Student: The target is a lipocalin family protein from Winogradskyella sp.

Target sequence: MKRLIIMLAAVCISQVYYSCSKDENQENIGVLLIGEWQPRQFVYNCEGIGENTVETGTFCDQDRLIFLANGTFSSISYDNEDNCSTSQSFSGNWAVAENDLFLVVDEDPSVAQIFRANSQILRLGDLLTDNPCDTNFDSQEPSFYYYEYQRVED

Starting minibinder sequence: MDEAESLLISAKVLASEFEENGELNEENAEEALEIVEEFLKDNGDFSGDDRALIILAYFLEDALRDYLGGDPGASYSFSKVLRAFRELVQ

Modelled complex:
């Protein structure tokens, strides 16, 4: 199993579930994910100093991550380097259990950890156990990264 | 017994073994992989069936293949999948 989906959408694939038929009721994290999200930050912590590194300059205003109640999702990401004029998109199926987001795109499973989910903010990422940061840090485990999304209101 | 029921029973057996022993019985893992492969052959296109179960089946297939292939990280992946099965199908 690979944790590919949380990488950049431009890299390719990533991608929810929530089915009302399984109504978890507690947390309702799956229900909270339903809707449209815009990436705003990429955050990682690879240093022993305890502060996060926040990067904001790689996202296009048109970038979207959309979770539907029918258990499908879609993602579209634009290339910031060409003034957001070209894009990549993909879609698939999603499910949430506890704090894990399970995605399947073209029979390819991947999982992301939900670091936060509420009515306005979604943080999807993972621990850096297999891919340590490419920095000169003296790691104090656990290292991690996440993308932070803001809900797009209709 | 239908394929979804066989998958759920196999997942429960694996969950019990992993919880009790910290590892899987290889014969049971091989049998479960065959069961999940058969389930996905018939259901993997997400038409008409429980999407959560199909998603978890793809993850279980992946985790079992890693485990039976000797991947040292397989225990982490497997525990995640088994916890998801308990939540979504119970």
């Amino acid at each position: 199993m690979k944790r590919l989906i949380i990488m950049l959408a431009a890299v390719c694939i990533s991608q929810v579930y929530y089915s009302c038929s399984k109504d978890e009721n507690q947390e309702n994290i799956g229900v909270l994910l339903i809707g449209e999200w815009q990436p705003r930050q990429f955050v990682y912590n690879c240093e022993g100093i305890g502060e996060n590194t926040v990067e904001t300059g790689t996202f296009c205003d048109q970038d979207r991550l959309i979770f539907l109640a029918n258990g499908t999702f879609s993602s579209i990401s634009y290339d910031n380097e060409d003034n957001c004029s070209t894009s990549q998109s993909f879609s698939g199926n999603w499910a949430v259990a506890e704090n894990d987001l399970f995605l399947v795109v073209d029979e390819d499973p991947s999982v992301a950890q939900i670091f936060r989910a509420n009515s306005q903010i979604l943080r999807l990422g993972d621990l850096l156990t297999d891919n340590p940061c490419d920095t000169n840090f003296d790691s104090q485990e656990p290292s991690f990264y996440y993308y932070e999304y803001q809900r797009v209101e209709d | 017994m239908d394929e979804a029921e066989s998958l759920l029973i196999s997942a429960k057996v694996l969950a019990s073994e992993f919880e009790e022993n910290g590892e899987l019985n290889e014969e049971n893992a091989e049998e479960a992989l065959e069961i999940v492969e058969e389930f996905l052959k018939d259901n993997g296109d997400f038409s008409g069936d429980d999407r959560a179960l199909i998603i978890l089946a793809y993850f279980l297939e992946d985790a079992l293949r890693d485990y039976l292939g000797g991947d040292p990280g397989a225990s982490y992946s497997f525990s995640k999948v088994l916890r998801a099965f308990r939540e979504l199908v119970q």

Tutor: Every structure and every effect on binding discussed here comes from computation, not from measurement.

Student: What does S77Y do, in the binder's helix 4?

Tutor: It is predicted to boost binding. The serine only grazes target M1, whereas the tyrosine rests against it, so the ring probably helps by covering more surface. Elsewhere, binder R51 settles against target N93, and binder I55 loses target F102. This mutant becomes the incumbent.

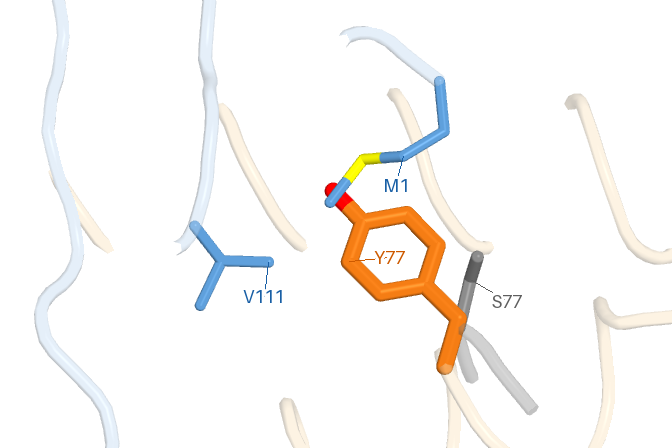
S77Y is shown with target M1 and V111, the old side chain in gray, the new one in orange and target residues in blue. Throughout, dashed lines are the polar contacts of just the one model drawn; a bond that most other predictions lack is treated as absent in the text.

Student: How about F46Y, in a binder loop?

Tutor: Predicted affinity is lower, so F46 stays. Phenylalanine lies against target N93 and V104, but tyrosine keeps only N93, and the binder shifts. The added hydroxyl may be awkward to accommodate near the nonpolar valine.

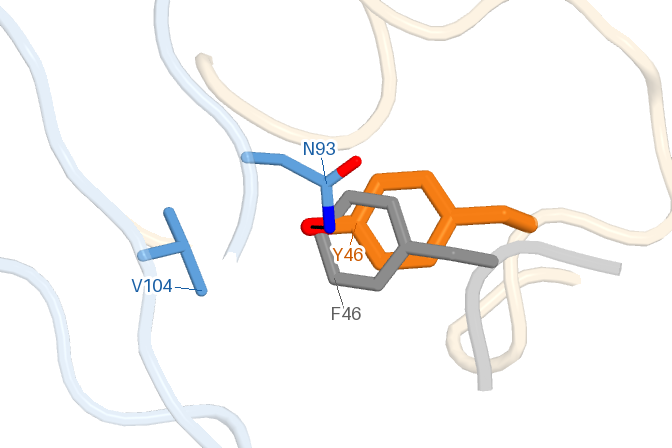
F46Y is shown beside target N93 and V104.

Student: What happens with I55Y, in helix 3?

Tutor: It is predicted to diminish binding greatly. Isoleucine contacts target N93, W94 and V104. Tyrosine keeps these and adds target A95 and a hydrogen bond to the W94 backbone. However, the binder moves: its R51 loses packing against target G71 and N93, and its F59 loses target L103. The ring seems too bulky to fit without disturbing its neighbours, and I55 is retained.

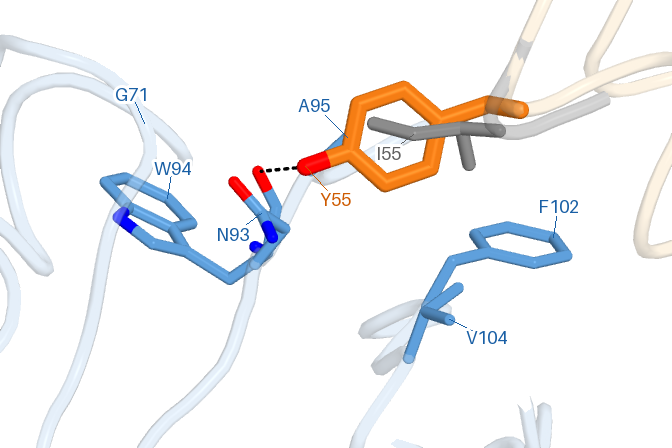
I55Y is shown near target N93, W94, A95 and V104, with the old binder laid onto the new pose.

Student: And L88D, in helix 4?

Tutor: This mutant has lower predicted affinity and is set aside. Leucine sits against target V96 and A97, while aspartate finds no lasting partner, plausibly because a charge suits those nonpolar side chains poorly. As the binder shifts, its I55 and L56 gain target F102, but its E87 loses target A97 and a hydrogen bond to the backbone of target E98.

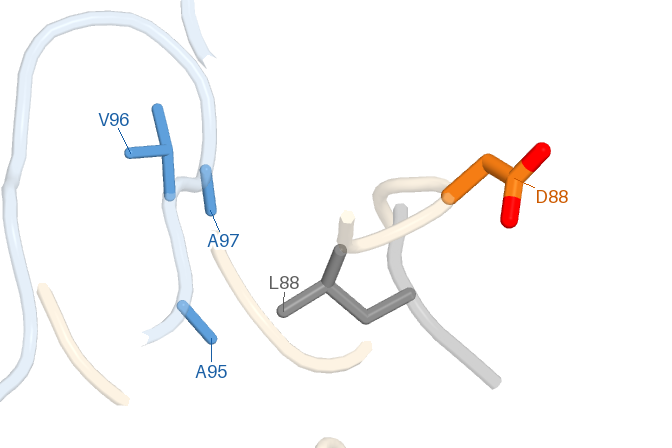
L88D is shown with target A95, V96 and A97.

Student: What does I55R do?

Tutor: Predicted affinity is far lower, and the incumbent stands. The mutant cannot be placed reliably on the target, so its contacts are unknown. A long, charged side chain presumably fits badly where isoleucine meets target N93, W94 and V104. Together with I55Y, this suggests a site for something compact and nonpolar.

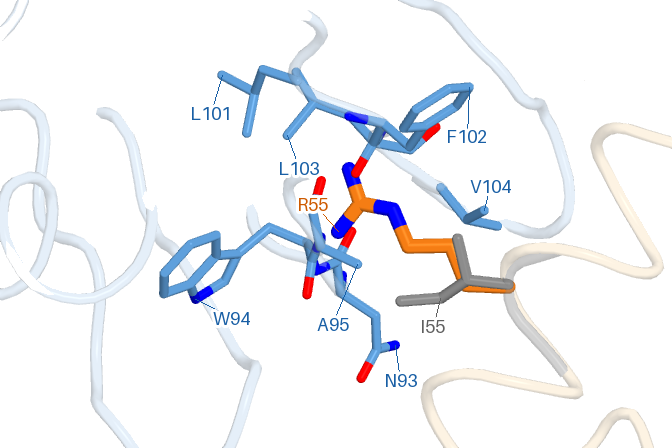
I55R is laid onto the earlier design's pose, near target N93, W94, F102 and V104.

Student: How does Y58A, in helix 3, fare?

Tutor: The mutation is predicted to diminish binding sharply, so Y58 is kept. Tyrosine lies against target V104 and E107, whereas alanine merely brushes target P109. The binder moves, its I55 loses target V104, and its R51 loses packing against target N93. The ring probably both covers target surface and steadies the helix.

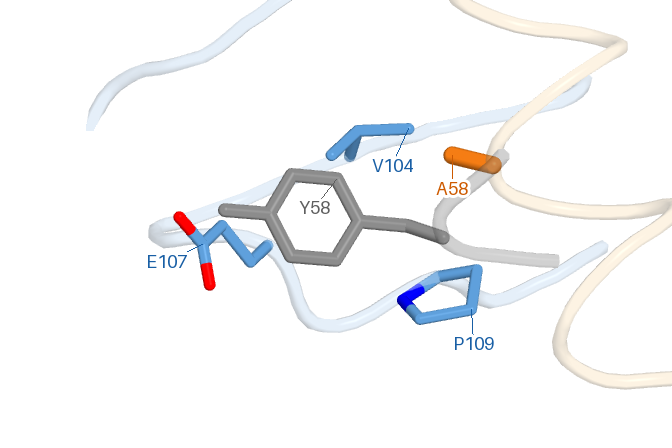
Y58A is shown with target V104, E107 and P109.

Student: What about Y77R?

Tutor: Predicted affinity is lower than the incumbent's. Tyrosine's contact with target M1 disappears and arginine makes no stable replacement, although binder I55 regains target F102 as the pose changes. Since serine also trails tyrosine, an aromatic surface seems more useful here than length or polarity. Y77 stays.

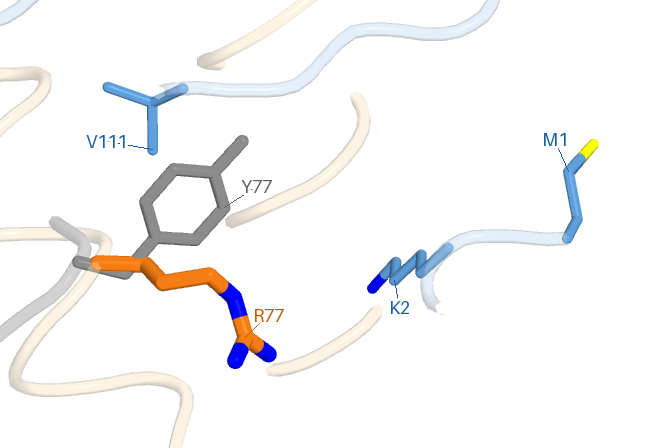
Y77R is shown near target M1, K2 and V111.

Student: What comes of F59N, in helix 3?

Tutor: It is predicted to boost binding. Phenylalanine touches target F102, L103, V104, P109, S110 and V111, and asparagine keeps only F102 and P109. Yet the binder resettles, bringing its I55 and L56 onto target F102 and its Y58 onto target P109, while its L88 leaves target V96 and A97. The smaller residue may let the rest of the helix sit better. The incumbent is now S77Y+F59N.

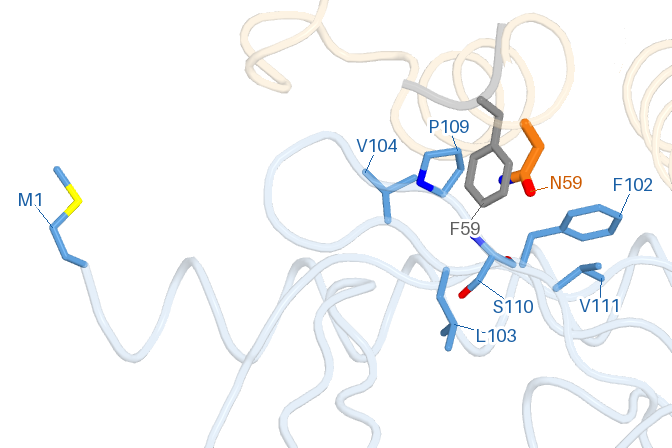
F59N is shown among target F102, L103, V104, P109, S110 and V111.

Student: And D50W, in a binder loop?

Tutor: Predicted affinity is about the same. Neither aspartate nor tryptophan stays in contact with the target, so the large ring apparently has nothing to cover. The mutation is not carried forward.

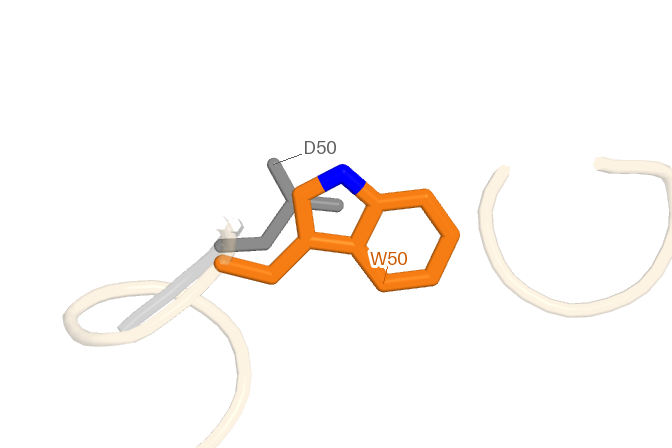
D50W is shown with no target residue close enough to be drawn.

Student: What is the effect of D66M, in helix 3?

Tutor: It leaves predicted binding essentially unchanged, and D66 remains. In the incumbent, this aspartate has no persistent target contact, and methionine gains none. Trading a charge for a nonpolar chain seems to matter little here.

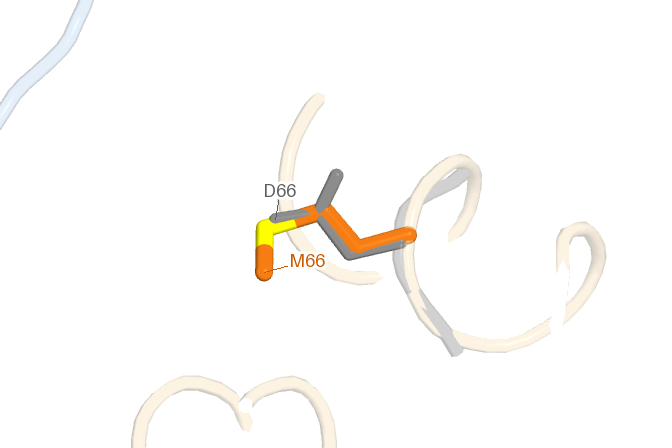
D66M is shown without target residues, as none lies near enough.

Student: How about L56F, in the same helix?

Tutor: The mutant is about level with the incumbent in predicted affinity. Leucine touches target F102, and phenylalanine also reaches target A95 and A97, with a shift in pose. The contacts do not explain why this wider reach brings no gain. L56 stays.

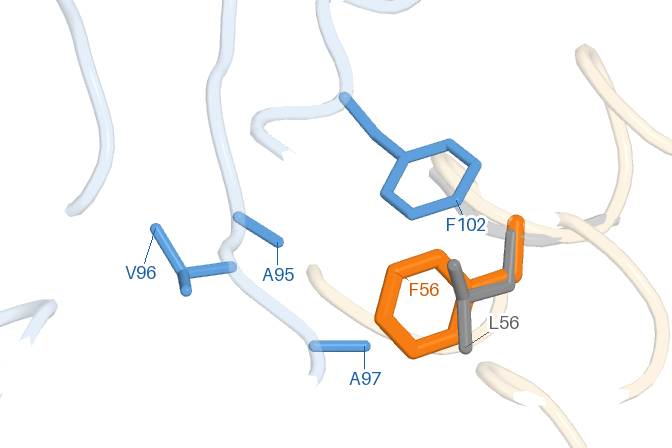
L56F is shown with target A95, V96, A97 and F102.

Student: What does V81P do, in helix 4?

Tutor: It is predicted to diminish binding and is dropped. Proline rests against target F102, which valine only skims. Binder K80 also gains F102, and binder Y77 gains a hydrogen bond to target D126. But K80 loses its hydrogen bond to target Q113 and its salt bridge to D126. Proline lacks the backbone NH that helices use for hydrogen bonding, so it may distort the helix and misdirect the neighbouring lysine.

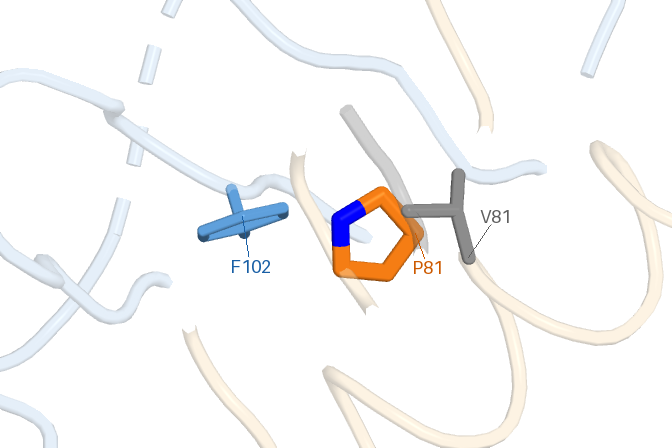
V81P is shown beside target F102.

Student: And Y58W?

Tutor: Predicted binding holds about steady, so the incumbent keeps Y58. Tryptophan meets target V104, E107 and P109, just as tyrosine does. Given the earlier result with alanine, the position appears to need a large ring, with either of these serving.

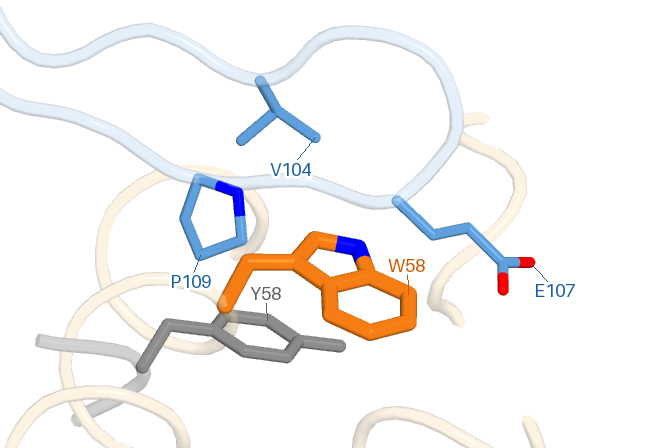
Y58W is shown against target V104, E107 and P109.

Student: What happens with K80N, in helix 4?

Tutor: Predicted affinity is much lower. Lysine forms salt bridges with target D100 and D126, donates a hydrogen bond to target Q113 and lies against target V111. Asparagine, short and neutral, makes only glancing contact with target D100 and F102. The binder also shifts, and its Y76 loses target L127 and a hydrogen bond to D126. This acidic patch probably calls for both reach and positive charge. K80 is retained.

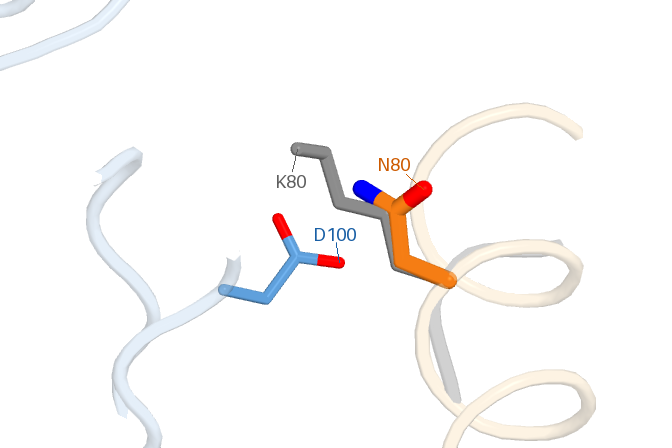
K80N is shown near target D100, with the old binder laid onto the new pose.

Student: How does Y76R, also in helix 4, compare?

Tutor: There is little change in predicted affinity. Tyrosine hydrogen-bonds to target Q113 and D126 and lies against D126, L127 and T129. Arginine keeps the Q113 bond and the L127 contact, loses T129 and forms a salt bridge with D126. Meanwhile, binder K80 loses its own bridge to D126 and its contact with target V111, so gains and losses may cancel. Y76 stays.

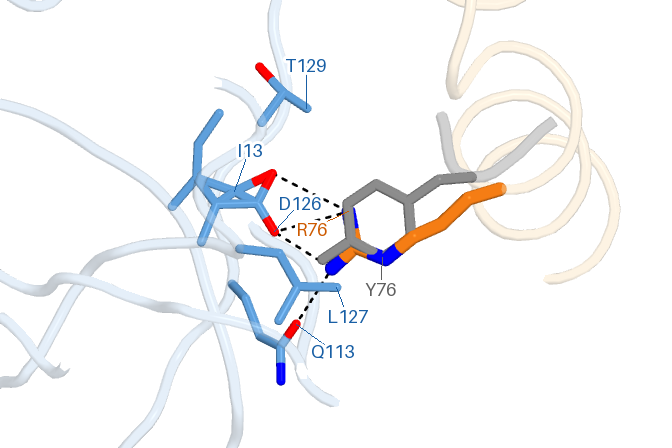
Y76R is shown with target Q113, D126, L127 and T129.

Student: Which design is best overall?

Tutor: It is S77Y+F59N, which has higher predicted affinity than the start and a confidently modelled interface.

Final sequence: MDEAESLLISAKVLASEFEENGELNEENAEEALEIVEEFLKDNGDFSGDDRALIILAYNLEDALRDYLGGDPGASYYFSKVLRAFRELVQ

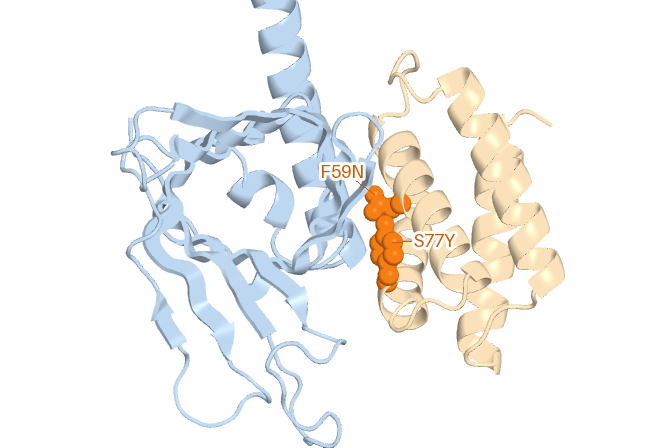
The whole final complex is shown with the target in pale blue, the binder in pale orange and the side chains from S77Y+F59N as orange spheres.

Student: So what does this target want from a binder?

Tutor: The predictions favor nonpolar packing along the target's strands, around N93, F102, V104 and P109. On the binder, that means a compact isoleucine at 55, a large aromatic at 58, phenylalanine over tyrosine at 46, and leucine or phenylalanine at 56. At 59 they prefer asparagine to phenylalanine, even though it touches less. At 77 they prefer tyrosine, which ends up against target V111.

They also favor a long, positive side chain at binder position 80, facing target D100 and D126, with tyrosine or arginine nearby at 76. Binder R51, R83 and E87 add modelled polar contacts, though no mutant tests them directly.

They disfavor bulk or charge at binder position 55, short side chains at 58 or 80, proline at 81 and, at least before F59N, aspartate at 88. A mutation that adds contacts of its own can still lower predicted affinity, so judge it by what happens to its neighbours too.